Client: The target is a carrier domain-containing protein from Lentisphaerota, or one domain of it: MENPTADQVKAWLLEEISAITGTDAKLIDPSHSLSQNGISSMGFVELLIGISREFKIELLNSELSASDVASIDAFAAKIARTGS

The starting nanobody is: QVQLVESGGGSVQAGGSLRLSCAASGNTSVIQVFGWFRQGPGKEREGVASILRVNGLTYYTDSVKGRFTISQDNAKNTIYLQMNSLKPEDTAMYFCAGLDLSGWSSSSREHLMYWGRGTQVTVSS

In silico complex, binder last:
């Protein structure tokens, strides 16, 4: 996906987190962090890999900060800014 | 051709601290993410902390957040896990892991995990 909006990225993230954790996507709180939504350290790495594939960006080589991953909403915004 | 050797495990009373070390050797430049995993009695192995090598970004599972700190010393090819405020439920075999993504692309799903042999951490009440 090229030039995704933050809302498109957020929708994708909610589905992917649901698949990783087994939690219904509607129960995932996008204002909370990945860890608060049940993502383990391996789940986080799997998520980074999936994002890089889906949006054709290299998050492992990009400038990511703690604030960028402080919530699903913040993460979606960072990915959308990086994916253009 | 990456070797990971953990050390620093042992027994400690609840509330105590331990520092684990993981010495990496061999072709370590292929490793993009280092992590610590643990496996408690009768449980599946779970990731507890990871660090992105290029920028030092850390991630923690919620049960250890605020108590555990992963760090790296690239000059020594060593990864650390500082474990504070230990609880009996932290009792597990702790494994160092390295993720090789050098073969990763949009058309390839290949990645390699390198594992240490583990070091036992036992927390008594």

Consultant: All structures and outcomes here are computed, and none has been confirmed by experiment.

Client: Numbering each chain sequentially, what does R109->K do in the nanobody's CDR3?

Consultant: Predicted affinity is essentially unchanged. R109 lies against target R53, putting like charges close together, while lysine keeps no lasting contact. Lost packing may offset the relief from repulsion. The starting design remains the incumbent.

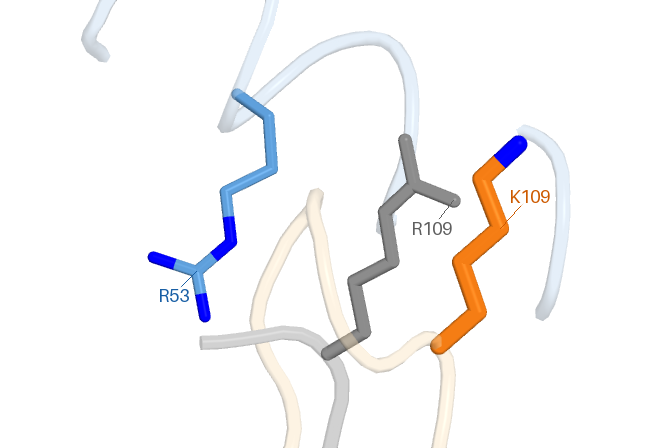
R109->K beside target R53, with the old side chain gray, the new one orange and target residues blue. Here and below, any dashes link polar atoms that lie close in one sampled model; only those that persist from model to model count as bonds in the text.

Client: What about L57->W in CDR2?

Consultant: Predicted affinity falls, so leucine stays. It rests on target L64 and S65, whereas the tryptophan mutant has no reliable placement on the target. The large double ring may be too much for this spot.

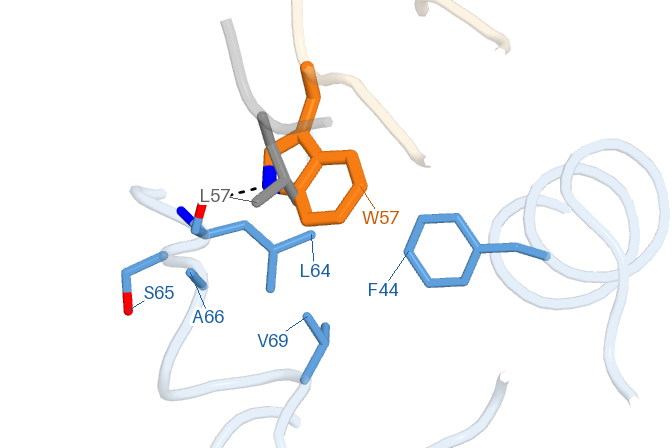
L57->W with target F44, L64, S65, A66 and V69.

Client: And L52->Y + V54->W + W104->L + M113->I?

Consultant: This mutant is predicted to bind worse and is dropped. In the incumbent's CDR2, L52 touches target L48 and L60, and V54 grazes L60 and N61. In CDR3, W104 covers target I49 and R53, and M113 meets M42. The mutant's position is uncertain, and no single substitution can be blamed.

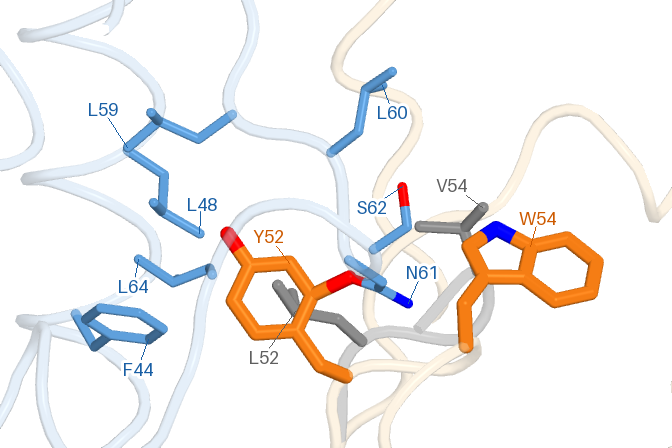
L52->Y and V54->W near target L48, L60 and N61.

Client: How does L52->I + S105->K fare?

Consultant: Predicted affinity rises, making this the incumbent. I52 keeps the leucine's contacts with target L48 and L60. K105 just brushes target R53, where serine had no stable partner. Elsewhere, binder L57 gains packing on target V69, and binder T61 hydrogen-bonds to the backbone of target S41. The branched isoleucine may seat CDR2 more snugly, but the two substitutions share the credit.

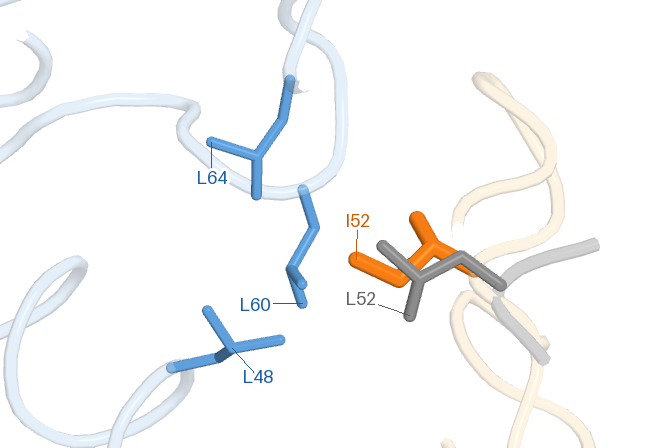
L52->I with target L48, L60 and L64.

Client: What happens with V33->W + I52->W + L57->Q + Y59->L?

Consultant: It comes out far behind in the prediction, with no dependable pose, and is discarded. Binder V33, in CDR1, and I52 both touch target L60, and L57 now lies across target F44, L64, S65, A66 and V69. Binder Y59, in CDR2, packs against target L34, S35, I39, S40, S41 and F44 and hydrogen-bonds to the backbone of S35 and I39. Crowding, polarity on a greasy patch and lost hydrogen bonds are all plausible causes.

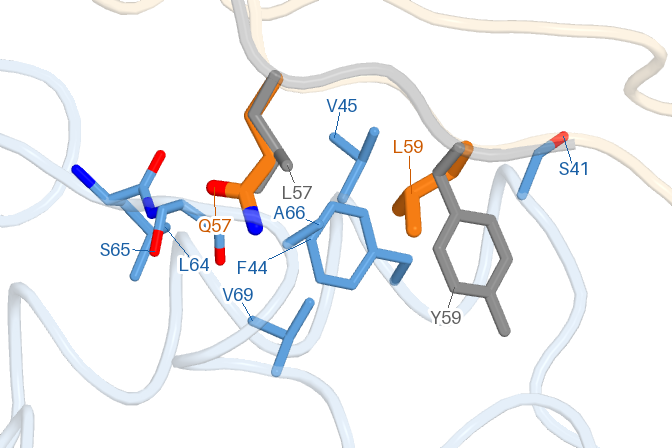
Y59->L and L57->Q overlaid on the incumbent's pose, near target S41, F44, L64 and V69.

Client: And N55->T + Y59->L + L99->M + E110->D?

Consultant: Predicted affinity decreases sharply, and the incumbent stands. Besides the tyrosine, this replaces binder N55, which hydrogen-bonds to the backbone of target S62, and L99, which sits on target V45. Binder E110 has no consistent contact. The mutant cannot be placed with confidence, though losing Y59 again makes that position a suspect.

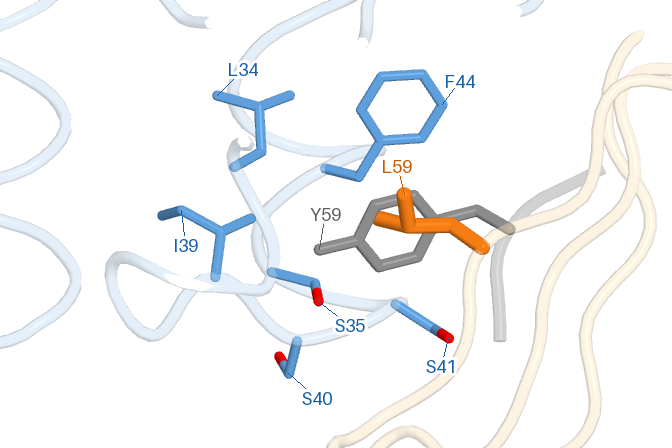
Y59->L with target L34, S35, I39, S40, S41 and F44.

Client: What about V33->T + L57->V + Y59->R + L99->V?

Consultant: It is predicted to bind much worse and is set aside. Its pose is unresolved, so I can only infer why. The valines shorten side chains that reach target L64 and V45, threonine brings a hydroxyl toward target L60, and arginine swaps the tyrosine's flat ring for a flexible, charged chain.

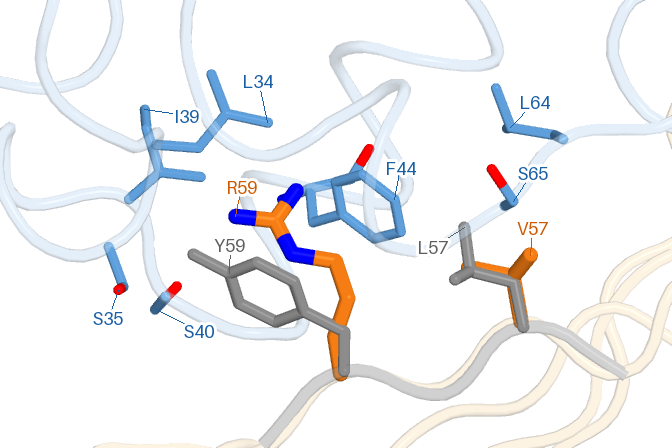
Y59->R and L57->V overlaid on the incumbent's pose, near target S35, I39, F44 and L64.

Client: How about N55->W + L99->I + L101->Q + H111->K?

Consultant: Predicted affinity falls steeply, with no trustworthy arrangement, so nothing carries forward. Tryptophan cannot copy asparagine's amide at target S62, and isoleucine reshapes the contact with V45. Binder L101 lies on target I49 and L60, while H111 skims M42 and I49. Glutamine and lysine may suit those nonpolar partners poorly. Keeping Y59 is evidently not enough.

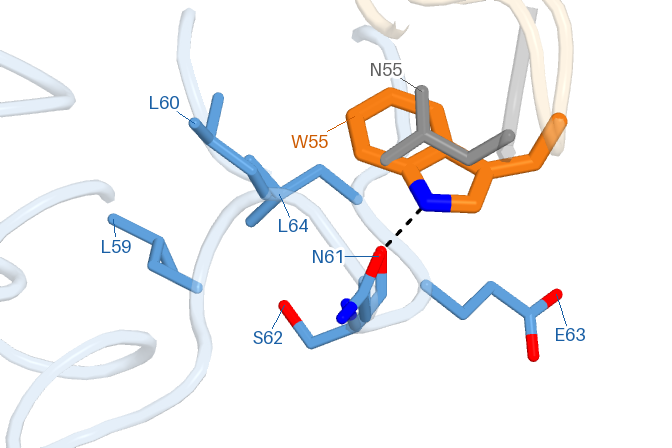
N55->W beside target L60, N61, S62 and L64.

Client: What does Y59->L do alone?

Consultant: Predicted affinity drops heavily, and tyrosine stays. Leucine is hydrophobic, but it lacks both the ring and the hydroxyl that could bond to the target backbone at S35 and I39. No convincing pose remains. This substitution could account for the losses in both earlier mutants containing it, though that does not clear their other substitutions.

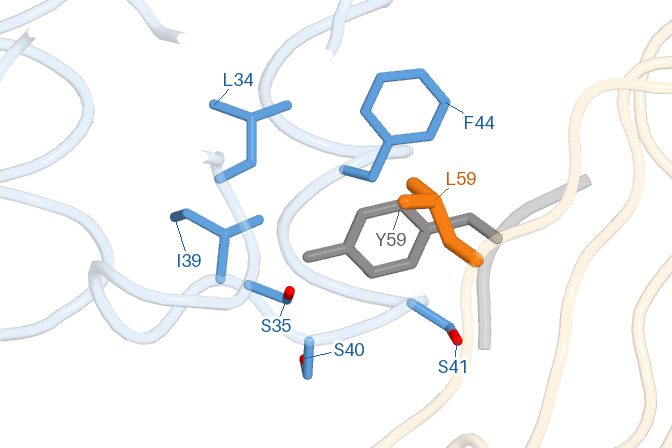
Y59->L among target L34, S35, I39, S40, S41 and F44.

Client: And Y59->N?

Consultant: This too comes out far behind in the prediction and is dropped, its placement uncertain. Asparagine can form hydrogen bonds, but it is probably too short to reach the same backbone groups, and it offers target F44 little surface. Polarity alone does not appear to replace tyrosine.

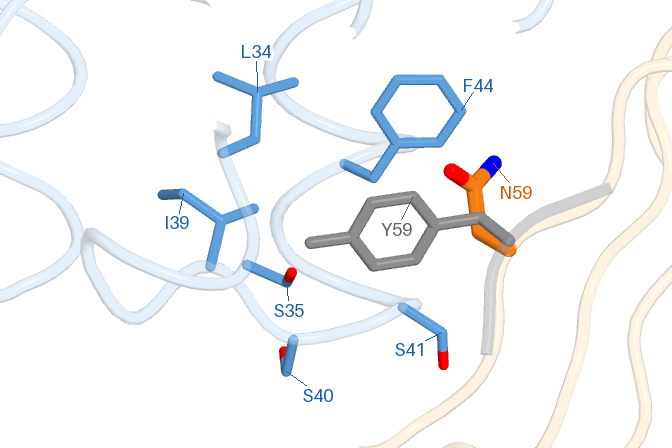
Y59->N overlaid on the incumbent's pose, with target S35, I39 and F44.

Client: What comes of V54->I + L57->V + Y59->F + L99->Q?

Consultant: The mutant is predicted to bind far worse, leaving the incumbent in place, and its contacts cannot be read reliably. Phenylalanine keeps the ring without the hydroxyl, so it is tempting to blame the missing hydrogen bonds. But the mutant also trims the contact with target L64, puts an amide by V45 and adds bulk near N61, so the hydroxyl's role is not isolated.

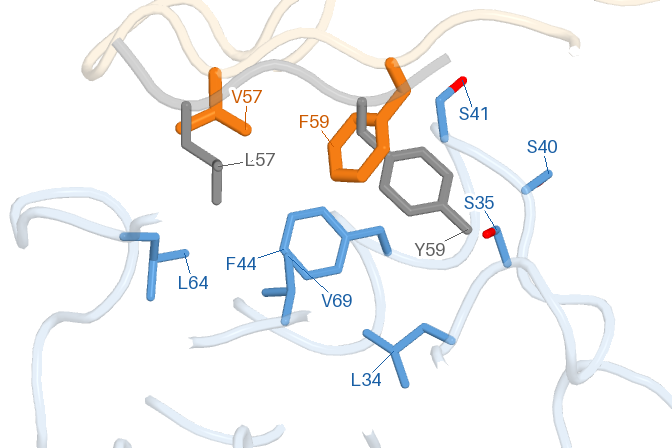
Y59->F and L57->V near target S35, F44, L64 and V69.

Client: How does I52->G + L57->Y do?

Consultant: Predicted affinity decreases, and neither substitution is kept. Glycine removes the side chain that meets target L48 and L60 and may loosen the loop. Tyrosine brings a ring and a hydroxyl to the largely nonpolar patch around target L64 and V69. With the pose in doubt, either could be responsible.

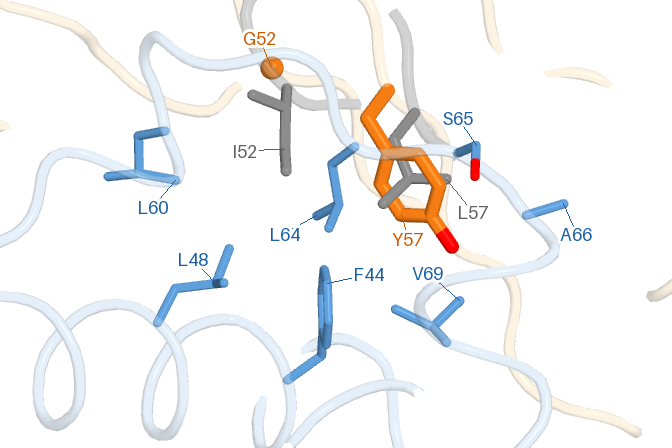
L57->Y and I52->G with target F44, L48, L60, L64 and V69.

Client: And L57->I + S108->R + E110->Y + H111->N?

Consultant: It comes out behind in the prediction, without a settled pose, so the incumbent holds. Binder S108 has a backbone hydrogen bond with target R53, and arginine there could add repulsion. Isoleucine changes the shape presented to target L64. Binder E110 and H111 make little or no contact, so the contacts say little about their part.

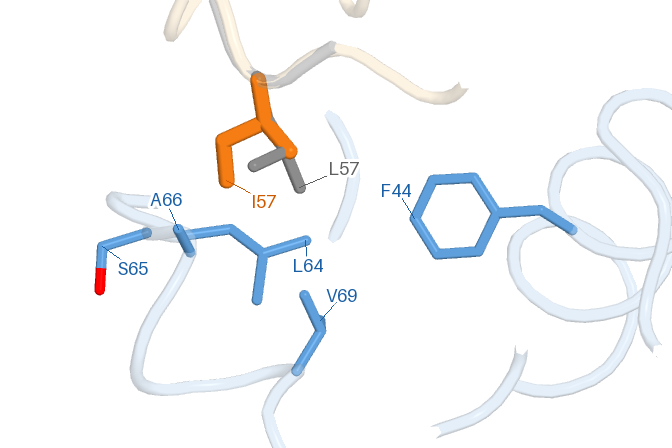
L57->I overlaid on the incumbent's pose, with target F44, L64, S65, A66 and V69.

Client: What about S50->Y + Y59->D?

Consultant: Predicted affinity falls a long way, and the pair is discarded. Binder S50, in CDR2, only grazes target S41, F44 and V45, yet there may be no room for a ring. Aspartate gives up the tyrosine's packing and puts negative charge near target backbone carbonyls. These are inferences, since the mutant has no firm placement.

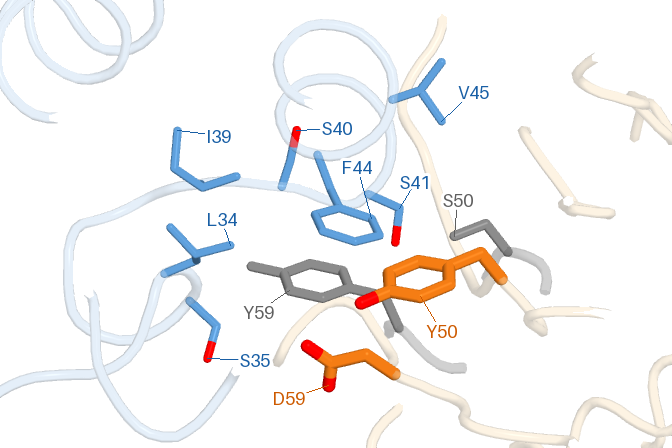
Y59->D and S50->Y near target S35, I39, S41, F44 and V45.

Client: What does V54->R do?

Consultant: Predicted affinity rises substantially, and this becomes the incumbent. Valine hardly reaches target L60 and N61, whereas arginine packs along N61 and hydrogen-bonds to its backbone. A long side chain tipped with hydrogen-bond donors seems well suited to this target loop. Meanwhile, a backbone hydrogen bond with target S41 passes from binder V48 to S50.

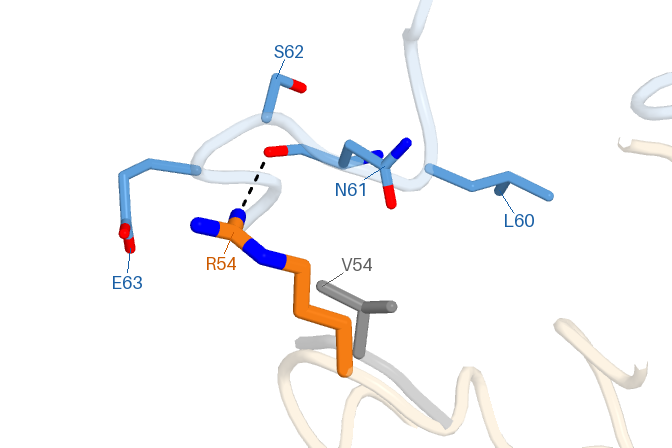
V54->R beside target L60, N61, S62 and E63.

Client: And H111->F in CDR3?

Consultant: It is predicted to bind much worse, so histidine stays. H111 now packs on target I49, which looks like a natural partner for phenylalanine, yet the mutant has no credible pose. The contacts do not explain this. Perhaps the larger rigid ring fits poorly or disturbs CDR3.

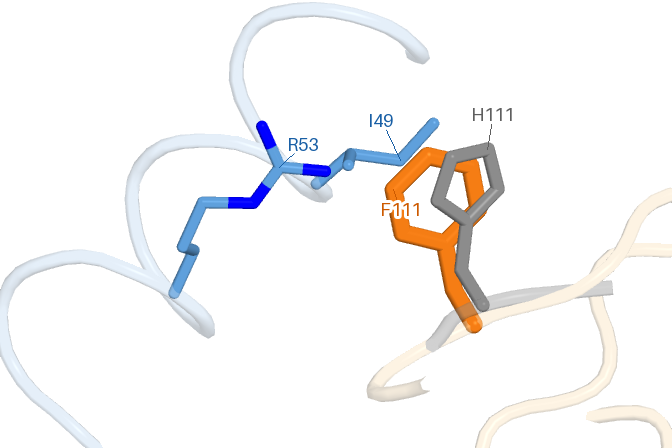
H111->F overlaid on the incumbent's pose, with target I49 and R53.

Client: How does R54->Y + N55->V fare?

Consultant: Predicted affinity decreases greatly, the pose becomes unreliable, and the incumbent is retained. The mutant gives up the arginine that bonds to target N61. It also replaces binder N55, now only lightly touching target L60, S62 and L64, with a side chain that cannot hydrogen-bond. Losing arginine probably matters, but valine may contribute.

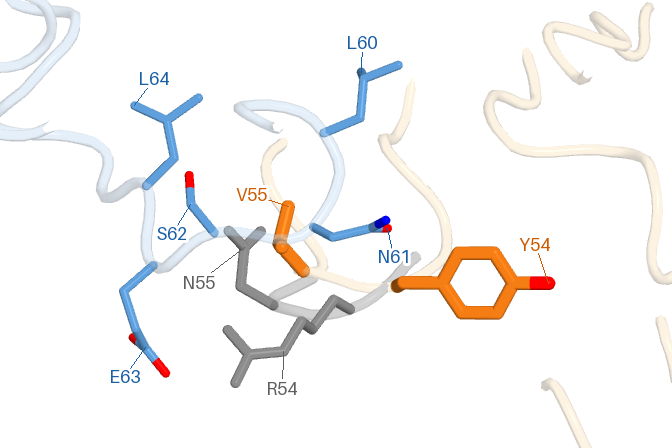
N55->V and R54->Y with target L60, N61, S62 and L64.

Client: What about Q32->D + L57->F + W104->A + H111->M?

Consultant: It comes out far ahead in the prediction and takes over as the incumbent. In CDR1, D32 keeps the glutamine's contact with target L60. Binder L57 touches target L64, A66 and V69, while F57 covers F44, L64, S65 and V69, plausibly filling the patch without tryptophan's bulk. W104 leans on target S52 and R53, whereas the small A104 packs on I49 and makes a backbone hydrogen bond with R53. M111 extends the histidine's contact with target I49 to M42 and V45, perhaps because it can flex where a ring cannot.

Elsewhere, binder N55 bonds to the backbone of target L59, binder T61 packs on target S40, and binder L99 loses a contact with target I49. The bond with target S41 returns from binder S50 to V48. No one substitution can claim the gain.

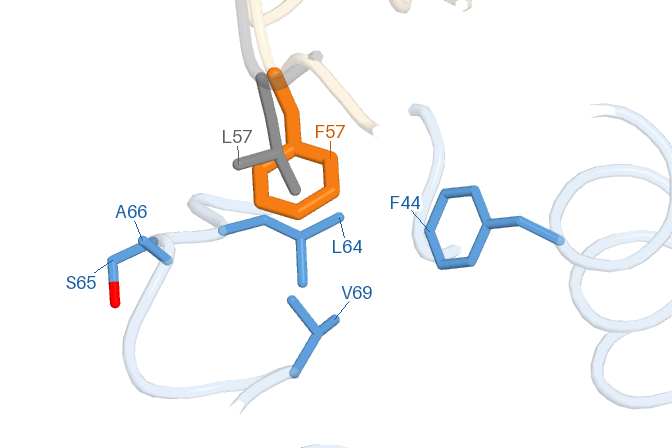
L57->F with target F44, L64, S65, A66 and V69.

Client: Which design is best overall?

Consultant: That last mutant, which has a confidently modelled interface and is predicted to bind far better than the start. It carries Q32->D + L52->I + V54->R + L57->F + W104->A + S105->K + H111->M.

Its sequence is: QVQLVESGGGSVQAGGSLRLSCAASGNTSVIDVFGWFRQGPGKEREGVASIIRRNGFTYYTDSVKGRFTISQDNAKNTIYLQMNSLKPEDTAMYFCAGLDLSGAKSSSREMLMYWGRGTQVTVSS

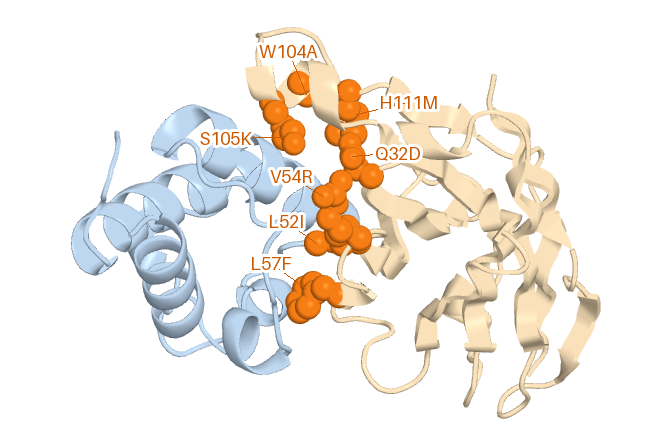
The final complex, with the target pale blue, the binder pale orange and side chains that differ from the start as orange spheres.

Client: So what does this target want from a binder?

Consultant: The predictions favor tyrosine at binder position 59, packing against target F44 and bonding to the backbone of S35 and I39. Around it, the framework holds on: binder V48, A49 and T61 hydrogen-bond with target S41, D62 and K65 with S35, and F37 packs on M42.

They favor well-fitted hydrophobic side chains on the target's nonpolar face: binder I52 on L48 and L60, F57 on F44, L64 and V69, and L99, L101, A104 and M111 across M42, V45 and I49. At the edge they favor polar reach. Binder R54 bonds to target N61, the one gain traced to a single substitution. Binder N55 bonds to the backbone of target L59 and S62, and K105 forms a salt bridge with target E58 in the final design.

They disfavor replacing binder Y59, and putting tryptophan at 57 or phenylalanine at 111. Less certainly, since the evidence comes from combined substitutions, they disfavor large rings or glycine at 52 and glutamine at 57, 99 or 101.